Reshaping an antibody interface on a Leucobacter tail assembly chaperone

The surface that this antibody Fv covers on the Leucobacter tail assembly chaperone is mostly helical, with leucines and alanines set among glutamates and lysine. Short strands and a loop beside the helices complete the site. All structures and binding effects described here are computed predictions, not measurements.

Target sequence: MTETTRTKSAKKPADHKPANTATVKVKYAGAEFEVPVGAASSARLLRLLEKNAIAAAIERLIGDDGYDRLLDAIEDGFGTDDMEKVAEFLGKALEAAGAKN

Starting Fv: VH: EVQLVESGGGVVQPGGSLRLSCAASGFTFIVTNMHWVRQAPGKGLEWVSVIKWFLNKKYYADSVKGRFSISRDDSKNSLYLQMNSLRTEDTALYYCAKVDLYQPEDSPELHYYLGVWGQGTTVTVSS VL: QSVLTQPPSASGTPGQRVTISCSGSSSNIRRLGINWYQQLPGTAPKLLIYSNNERASGVPDRFSGSKSGTSASLAISGLQSEDEADYYCAADENGKSVVFGGGTKLTVL

Backbone model:
């Protein structure tokens, strides 16, 4: 199912969303997120993971708005914005996206 | 295809040491929690240890705490178990296993399970 | 400390339905997912059921799981000779440990 998600292309004045990119849906903390299949194989993402840059990895995967929504969902579901929950989402998202070394 | 292959088992005298390895492929190891589980001959499954990828948090069964050390090398997609001060009761087939997560429909609570297991490596501790 | 208790053995004849119980000692088990692992003779354990009632990929629908309160059950319908194995229930305790039941040896008569 195609999900309408705003891209973070600040330099594009278009009213329409970009062309379809294959995504997979990931449920976490009672919310649902669209994760690009191709982004999980990104060398830039892997480098962020090796540096333990979890926030930057999440933002690259689901965007700034997606990260804010994830934090809201975690707070709603668990009563805190615990970074361990954020890391857990990242692991689940990469598994669902089919990311491989 | 997800694969886990254990190695490093052998025969050792009580008080000895062994280092087990688990080679992983087919999934993103660096963001995956990993377990060791053992099974003594003719006995049931016994959980040994877990290493969580976030902050490398480690937990051990009381029976091995202080003697065993779990570790990982993300650059090699490998999990390890250093076993020191071995006892005859540590004799077992040792498996590594990969954690998977499930989100039930009506709850934020996550459920965890050991989705893929290796075939195991045998450790024998005898005089 | 949670304990999962299983009968040590169960049996049935081909075509019948068999159930294997798994009783939790702690109210904590109420919130945890109960998993079931099958271990065929001479092989590694394999995931059958996760999160109480979800079948793993490739597991036939004649295997089913359920949970009520702190008690869980694995049911095998249309029993076949290749179902003869050891069956373990398990629960992961908050990502910090796993408790296994003692296992049930299923004999197909």
């Amino acid at each position: 199912m195609t999900e309408t998600t705003r891209t973070k292309s600040a330099k594009k004045p278009a009213d329409h969303k970009p062309a379809n990119t294959a995504t997979v849906k990931v449920k976490y903390a009672g919310a649902e997120f669209e994760v690009p299949v191709g982004a999980a194989s990104s060398a830039r993402l892997l480098r962020l993971l090796e540096k333990n840059a979890i926030a930057a990895a999440i933002e690259r995967l689901i965007g700034d708005d997606g990260y804010d929504r994830l934090l809201d969902a975690i707070e709603d579901g668990f009563g805190t914005d615990d970074m361990e929950k954020v890391a857990e989402f990242l692991g689940k998202a990469l598994e669902a996206a089919g990311a491989k070394n | 295809e997800v694969q886990l292959v254990e190695s490093g088992g052998g025969v050792v005298q009580p008080g000895g040491s062994l280092r087990l390895s688990c080679a992983a492929s087919g999934f993103t190891f660096i963001v995956t929690n990993m377990h060791w589980v053992r099974q003594a001959p003719g006995k049931g499954l016994e959980w040994v240890s877990v290493i969580k990828w976030f902050l490398n948090k480690k937990y051990y069964a009381d029976s091995v705490k202080g003697r065993f050390s779990i570790s990982r090398d993300d650059s090699k997609n490998s999990l390890y178990l250093q076993m020191n001060s071995l006892r005859t009761e540590d004799t077992a087939l040792y498996y590594c296993a990969k954690v998977d997560l499930y989100q039930p429909e009506d709850s934020p609570e996550l459920h965890y399970y050991l989705g893929v297991w290796g075939q195991g490596t045998t450790v024998t501790v005898s005089s | 400390q949670s304990v999962l208790t299983q009968p040590p053995s169960a049996s049935g004849t081909p075509g019948q339905r068999v159930t294997i119980s798994c009783s939790g000692s702690s109210s904590n088990i109420r919130r945890l997912g109960i998993n079931w692992y099958q271990q065929l003779p001479g092989t590694a354990p394999k995931l059958l059921i996760y999160s109480n009632n979800e079948r793993a990929s490739g597991v036939p629908d004649r295997f089913s799981g359920s949970k009520s309160g702190t008690s869980a059950s694995l049911a095998i319908s249309g029993l076949q000779s290749e179902d003869e194995a050891d069956y373990y229930c398990a629960a992961d305790e908050n990502g910090k440990s796993v408790v296994f039941g003692g296992g049930t040896k299923l004999t197909v008569l």

HC and LC denote the binder's heavy and light chains, and residues without either prefix belong to the target. Numbering runs sequentially along each chain, not by an antibody scheme. Each variant is built on the template, the best design so far.

1. Relative to the starting template, HC Gly26Asn makes the predicted interaction neither stronger nor weaker. This CDR-H1 glycine has no lasting contact with the target, and asparagine only grazes Lys100 and Asn101, apparently too lightly to matter. The replacement is not kept.

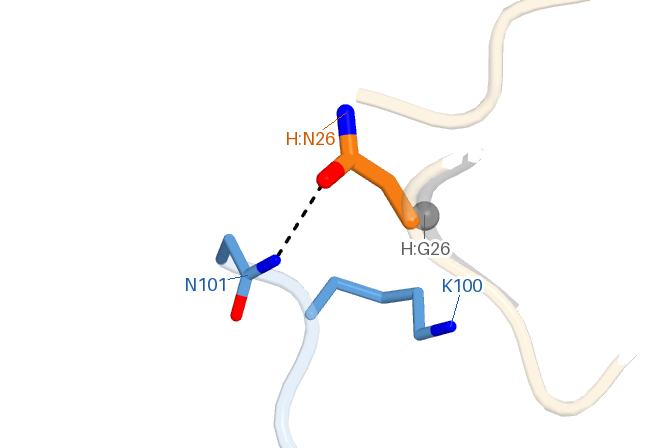
HC Gly26Asn near Lys100 and Asn101, with the old residue gray, the new one orange and the target's residues blue. The close-ups each come from a single predicted structure, whose polar contacts are dashed; the text counts only contacts that most of the models share.

2. HC Val31Thr makes for an essentially unchanged binder in the prediction. In CDR-H1, valine rests against the helical residues Leu49, Gly91 and Leu94. Threonine, similar in shape but more polar, retains only Leu49, so the other contacts seem dispensable here. The template stays.

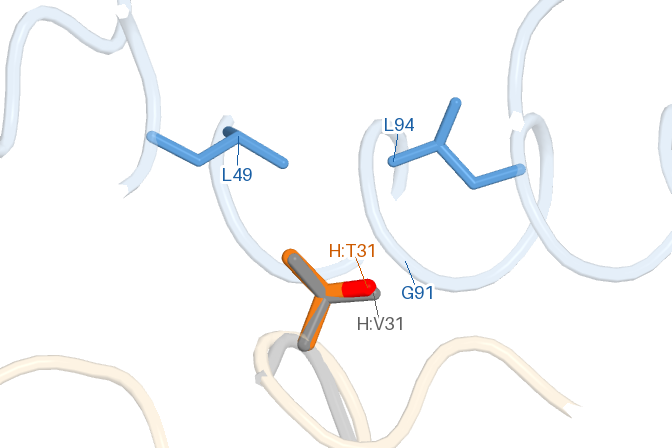
HC Val31Thr with Leu49, Gly91 and Leu94.

3. With HC Gly26Tyr, the modelled association seems to hold. Neither glycine nor the much larger tyrosine settles against the target. Together with the asparagine result, this suggests a tolerant position at the rim of the interface. Glycine remains.

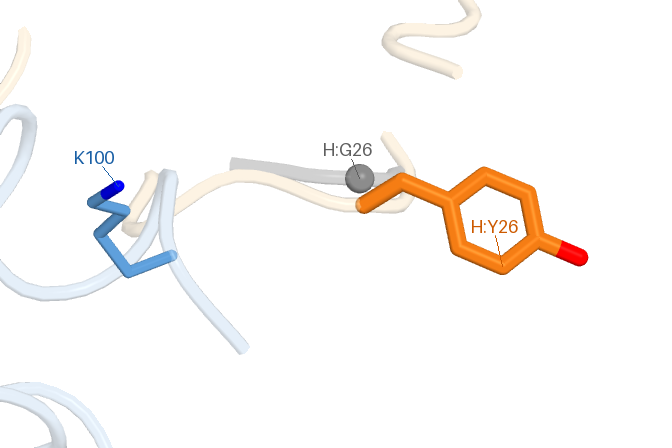
HC Gly26Tyr with Lys100.

4. Versus the template, HC Leu55Pro is predicted to bind about equally well. The CDR-H2 leucine just brushes Asn52, whereas proline lies against Glu84. Meanwhile, HC Lys57 loses its salt bridge to that glutamate. Gain and loss may cancel, and the replacement is set aside.

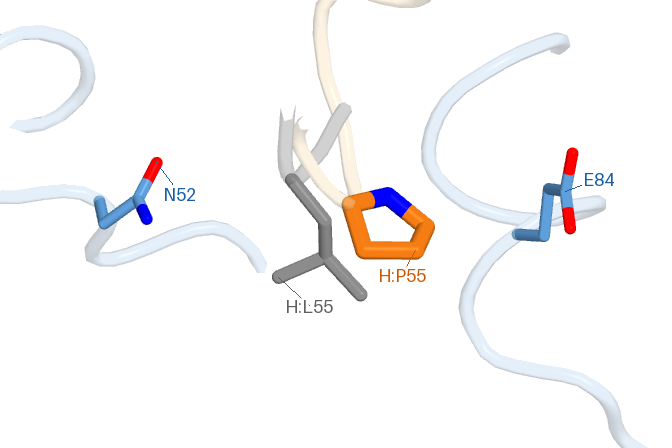
HC Leu55Pro with Asn52 and Glu84.

5. Relative to the template, HC Thr28Met with HC Val31Phe makes the predicted interaction far weaker. Methionine firms up a faint contact with Leu94, and phenylalanine meets the same residues as valine. HC Lys52 and HC Leu110 gain packing against Glu84 and Lys85, respectively, but HC Ile30 loses Leu49 and Glu50. The added bulk in CDR-H1 may displace that isoleucine, though neither replacement can be blamed alone. Both are dropped.

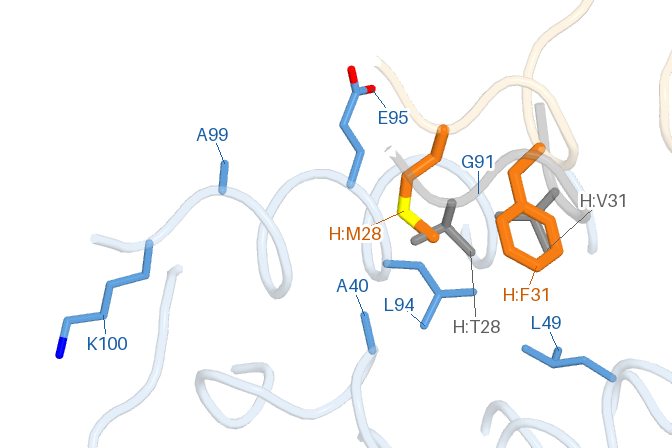
HC Thr28Met and HC Val31Phe with target residues including Leu49, Gly91 and Leu94.

6. HC Phe27Thr makes for a binder of about the same computed strength. Both side chains only skim Glu95, so the aromatic ring at this CDR-H1 position appears to offer the target little. The template is unchanged.

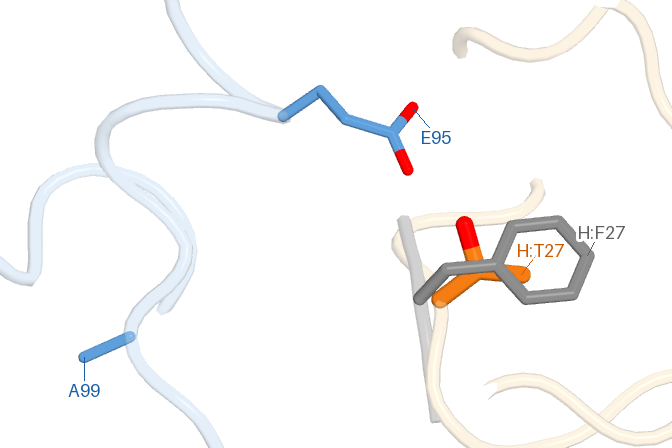
HC Phe27Thr with Glu95 and Ala99.

7. With HC Thr28Ile, the predicted association seems to hold. Threonine only just reaches Leu94, while the more hydrophobic isoleucine nestles against Leu94 and Ala40. The chemistry suits this nonpolar patch, yet the added packing brings no clear benefit, and the contacts do not show why. Threonine stays.

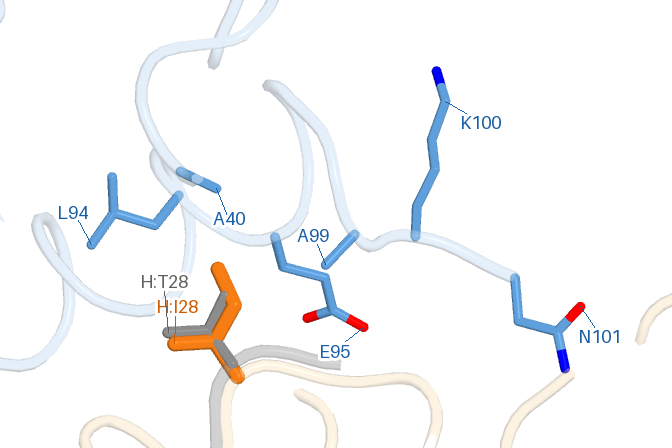
HC Thr28Ile with target residues including Ala40 and Leu94.

8. Versus the template, HC Phe29Tyr with HC Phe54Ile is predicted to bind far worse. Neither ring at HC position 29 engages the target steadily. In CDR-H2, HC Phe54 covers Met83, Glu84 and Ala87, and isoleucine trades Met83 for the target's Ile54. Elsewhere, HC Thr28 gains packing against Leu94, and HC Pro108 loses Gly77. A branched side chain may cover the helix less well than a flat ring, but the new tyrosine hydroxyl could also disturb CDR-H1 from within. Neither replacement is kept.

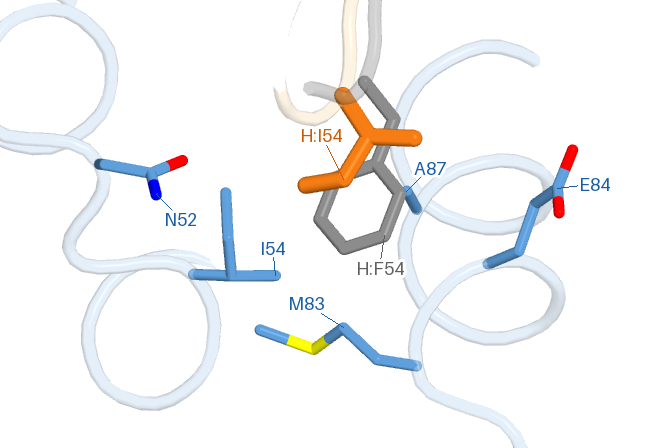
HC Phe54Ile with the target's Ile54, Met83, Glu84 and Ala87.

9. Relative to the template, HC Leu101Met makes the predicted interaction stronger. This CDR-H3 leucine leans on Glu88 alone. Methionine also reaches Lys92, one helical turn away, and HC Leu110 now meets that lysine too. Charged side chains have nonpolar stems, and a long, flexible methionine plausibly lies along them better than a branched leucine. This variant becomes the template.

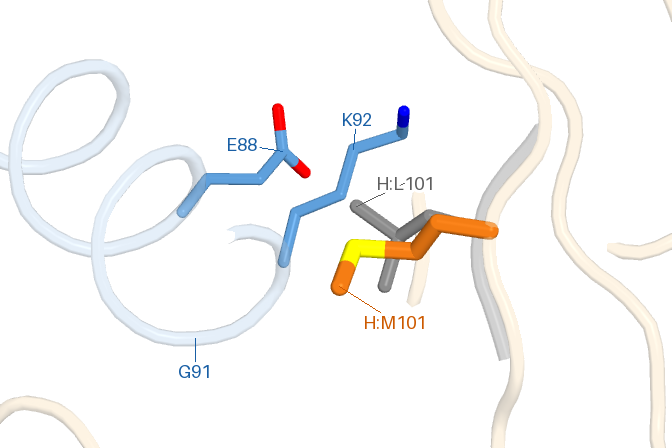
HC Leu101Met with Glu88, Gly91 and Lys92.

10. HC Phe54Asn makes for a far worse binder in the prediction. In the current template, the ring spans the target's Ile54, Met83, Glu84 and Ala87. Asparagine keeps only Ala87, and HC Pro108 loses Ala29. This replacement isolates the position, and it suggests that a small polar side chain cannot cover this largely hydrophobic patch. Phenylalanine stays.

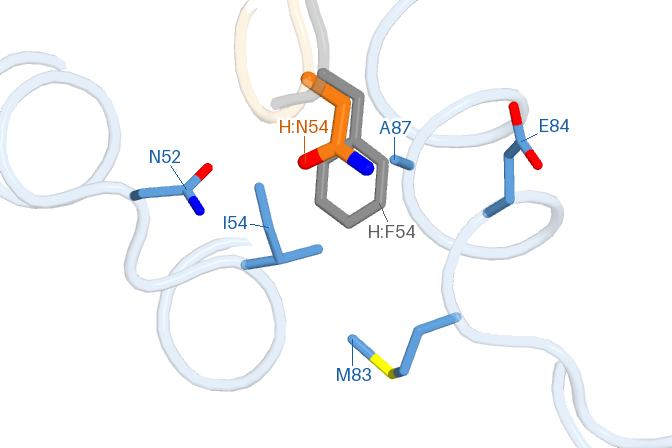
HC Phe54Asn with the target's Ile54, Met83, Glu84 and Ala87.

11. With HC Phe54Tyr and HC Pro108Asn, the modelled association seems to deteriorate. Tyrosine preserves the ring's contacts. In CDR-H3, proline fits against Ala29, Gly77 and Phe78, whereas asparagine merely brushes these and Gly30, and HC Leu110 loses Glu88 and Lys92. Removing the rigid proline may loosen the loop, although a cost from the tyrosine hydroxyl cannot be excluded. Both replacements are discarded.

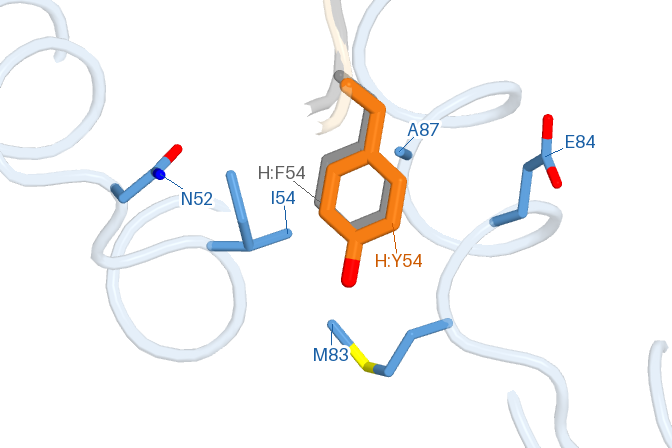
HC Phe54Tyr with the target's Ile54, Met83, Glu84 and Ala87.

12. Versus the template, HC Leu110Tyr is expected to bind far worse. The CDR-H3 leucine bridges Tyr28 on a strand and Glu88 and Lys92 on a helix. Tyrosine retains only Tyr28, and HC Gln103 comes away from Lys27. The stiff ring is probably a poor fit between strand and helix, and it is not kept.

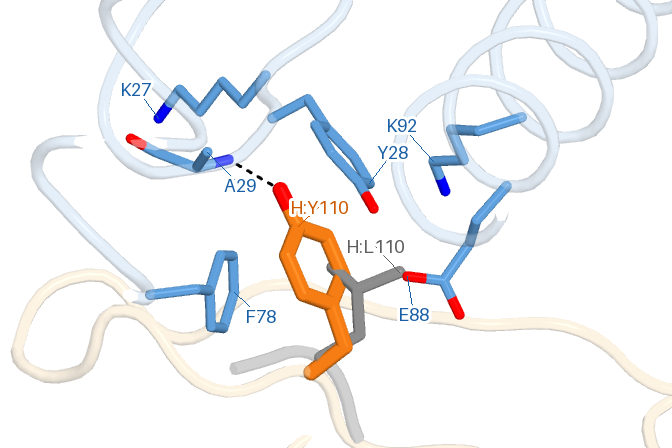
HC Leu110Tyr with target residues including Lys27, Tyr28, Glu88 and Lys92.

13. Relative to the template, HC Leu110Gln makes the computed interaction stronger. Glutamine gives up leucine's contact with Glu88 but still lies against Tyr28 and Lys92, adding a hydrogen bond to the lysine. HC Gln103 also gains hydrogen bonds to the backbone of Tyr28 and Gly30. A slender, flexible side chain with a polar tip seems to suit this space better than leucine or tyrosine. The replacement joins HC Leu101Met in the template.

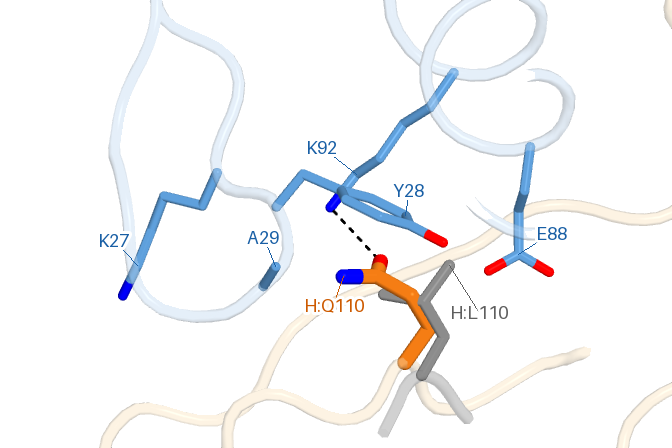
HC Leu110Gln with target residues including Tyr28, Glu88 and Lys92.

14. HC Val31Thr with HC Asp100Ser makes for a better predicted binder. Threonine again keeps Leu49 while releasing Gly91 and Leu94. In CDR-H3, aspartate holds a negative charge close to Glu95, whereas neutral serine forms a hydrogen bond to it. HC Phe54 also picks up contact with the target's Ile54 in this comparison. Since HC Val31Thr alone changes little in variant 2, relief of charge repulsion is the likelier explanation, though serine is not tested alone. Both replacements are carried forward.

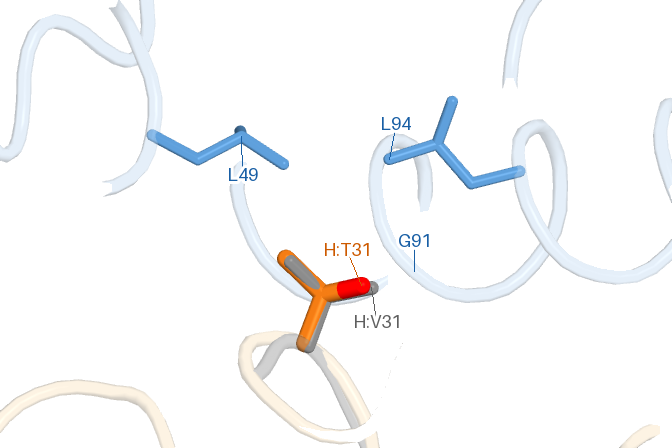
HC Val31Thr with Leu49, Gly91 and Leu94.

15. With HC Met101Trp and HC Tyr112Asn, the predicted association seems to deteriorate sharply. Tryptophan adds Gly91 and Glu95 to methionine's contacts. Also in CDR-H3, tyrosine both presses against Glu88 and hydrogen-bonds to it, while asparagine finds no stable partner. Elsewhere, HC Thr31 gains Leu94, HC Trp53 gains Leu90 and HC Glu105 forms a salt bridge with Lys27, but HC Gln103 loses its bonds to the backbone of Tyr28 and Gly30. The lost hydrogen bonds may outweigh the new contacts, though the effects of the two replacements cannot be separated. Neither is kept.

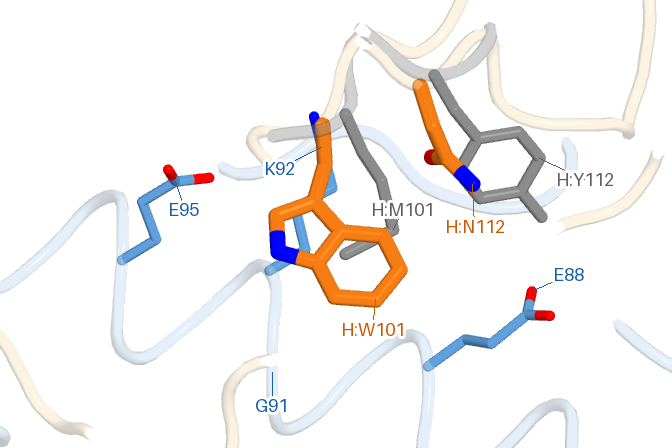
HC Met101Trp and HC Tyr112Asn with Glu88, Gly91, Lys92 and Glu95.

The best design overall is variant 14, which carries HC Val31Thr, HC Asp100Ser, HC Leu101Met and HC Leu110Gln with an unchanged LC. It is predicted to bind far better than the starting Fv, and its interface is modelled with confidence.

Final Fv: VH: EVQLVESGGGVVQPGGSLRLSCAASGFTFITTNMHWVRQAPGKGLEWVSVIKWFLNKKYYADSVKGRFSISRDDSKNSLYLQMNSLRTEDTALYYCAKVSMYQPEDSPEQHYYLGVWGQGTTVTVSS VL: QSVLTQPPSASGTPGQRVTISCSGSSSNIRRLGINWYQQLPGTAPKLLIYSNNERASGVPDRFSGSKSGTSASLAISGLQSEDEADYYCAADENGKSVVFGGGTKLTVL

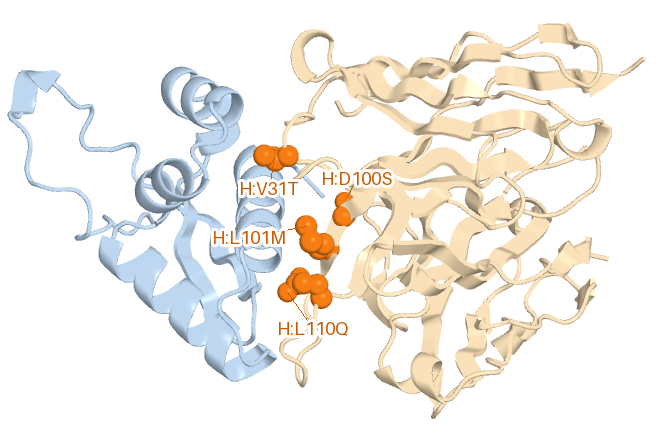
The whole final complex, with the target pale blue, the binder pale orange and the side chains that differ from the start as orange spheres.

For this target, the predictions favor an interface carried by the HC loops, with CDR-H3 matched to the charged helical face of Glu88, Lys92 and Glu95. They prefer flexible side chains beside Lys92: methionine at HC position 101 for packing, and glutamine at HC position 110 for packing and hydrogen bonding. Facing Glu95, a small neutral hydrogen-bond donor probably suits HC position 100 better than an acid.

They also favor phenylalanine at HC position 54, next to HC Trp53 on the hydrophobic patch around Ala87. Other contacts persist in the best design, though none is tested alone. HC Ile30 lies against Leu49, HC Pro108 against Phe78, HC Gln103 bonds to the target backbone and HC Tyr112 to Glu88. HC Lys52 and HC Lys57 pair with Glu84, and HC Lys98 with Glu95.

The predictions argue against a small polar residue at HC position 54 and a bulky ring at HC position 110. Paired replacements also suggest caution about enlarging HC positions 28 and 31 together, or removing HC Pro108 or HC Tyr112. The single replacements tried at HC positions 26, 27, 28, 31 and 55 change little, and extra contact alone is no assurance of stronger predicted binding.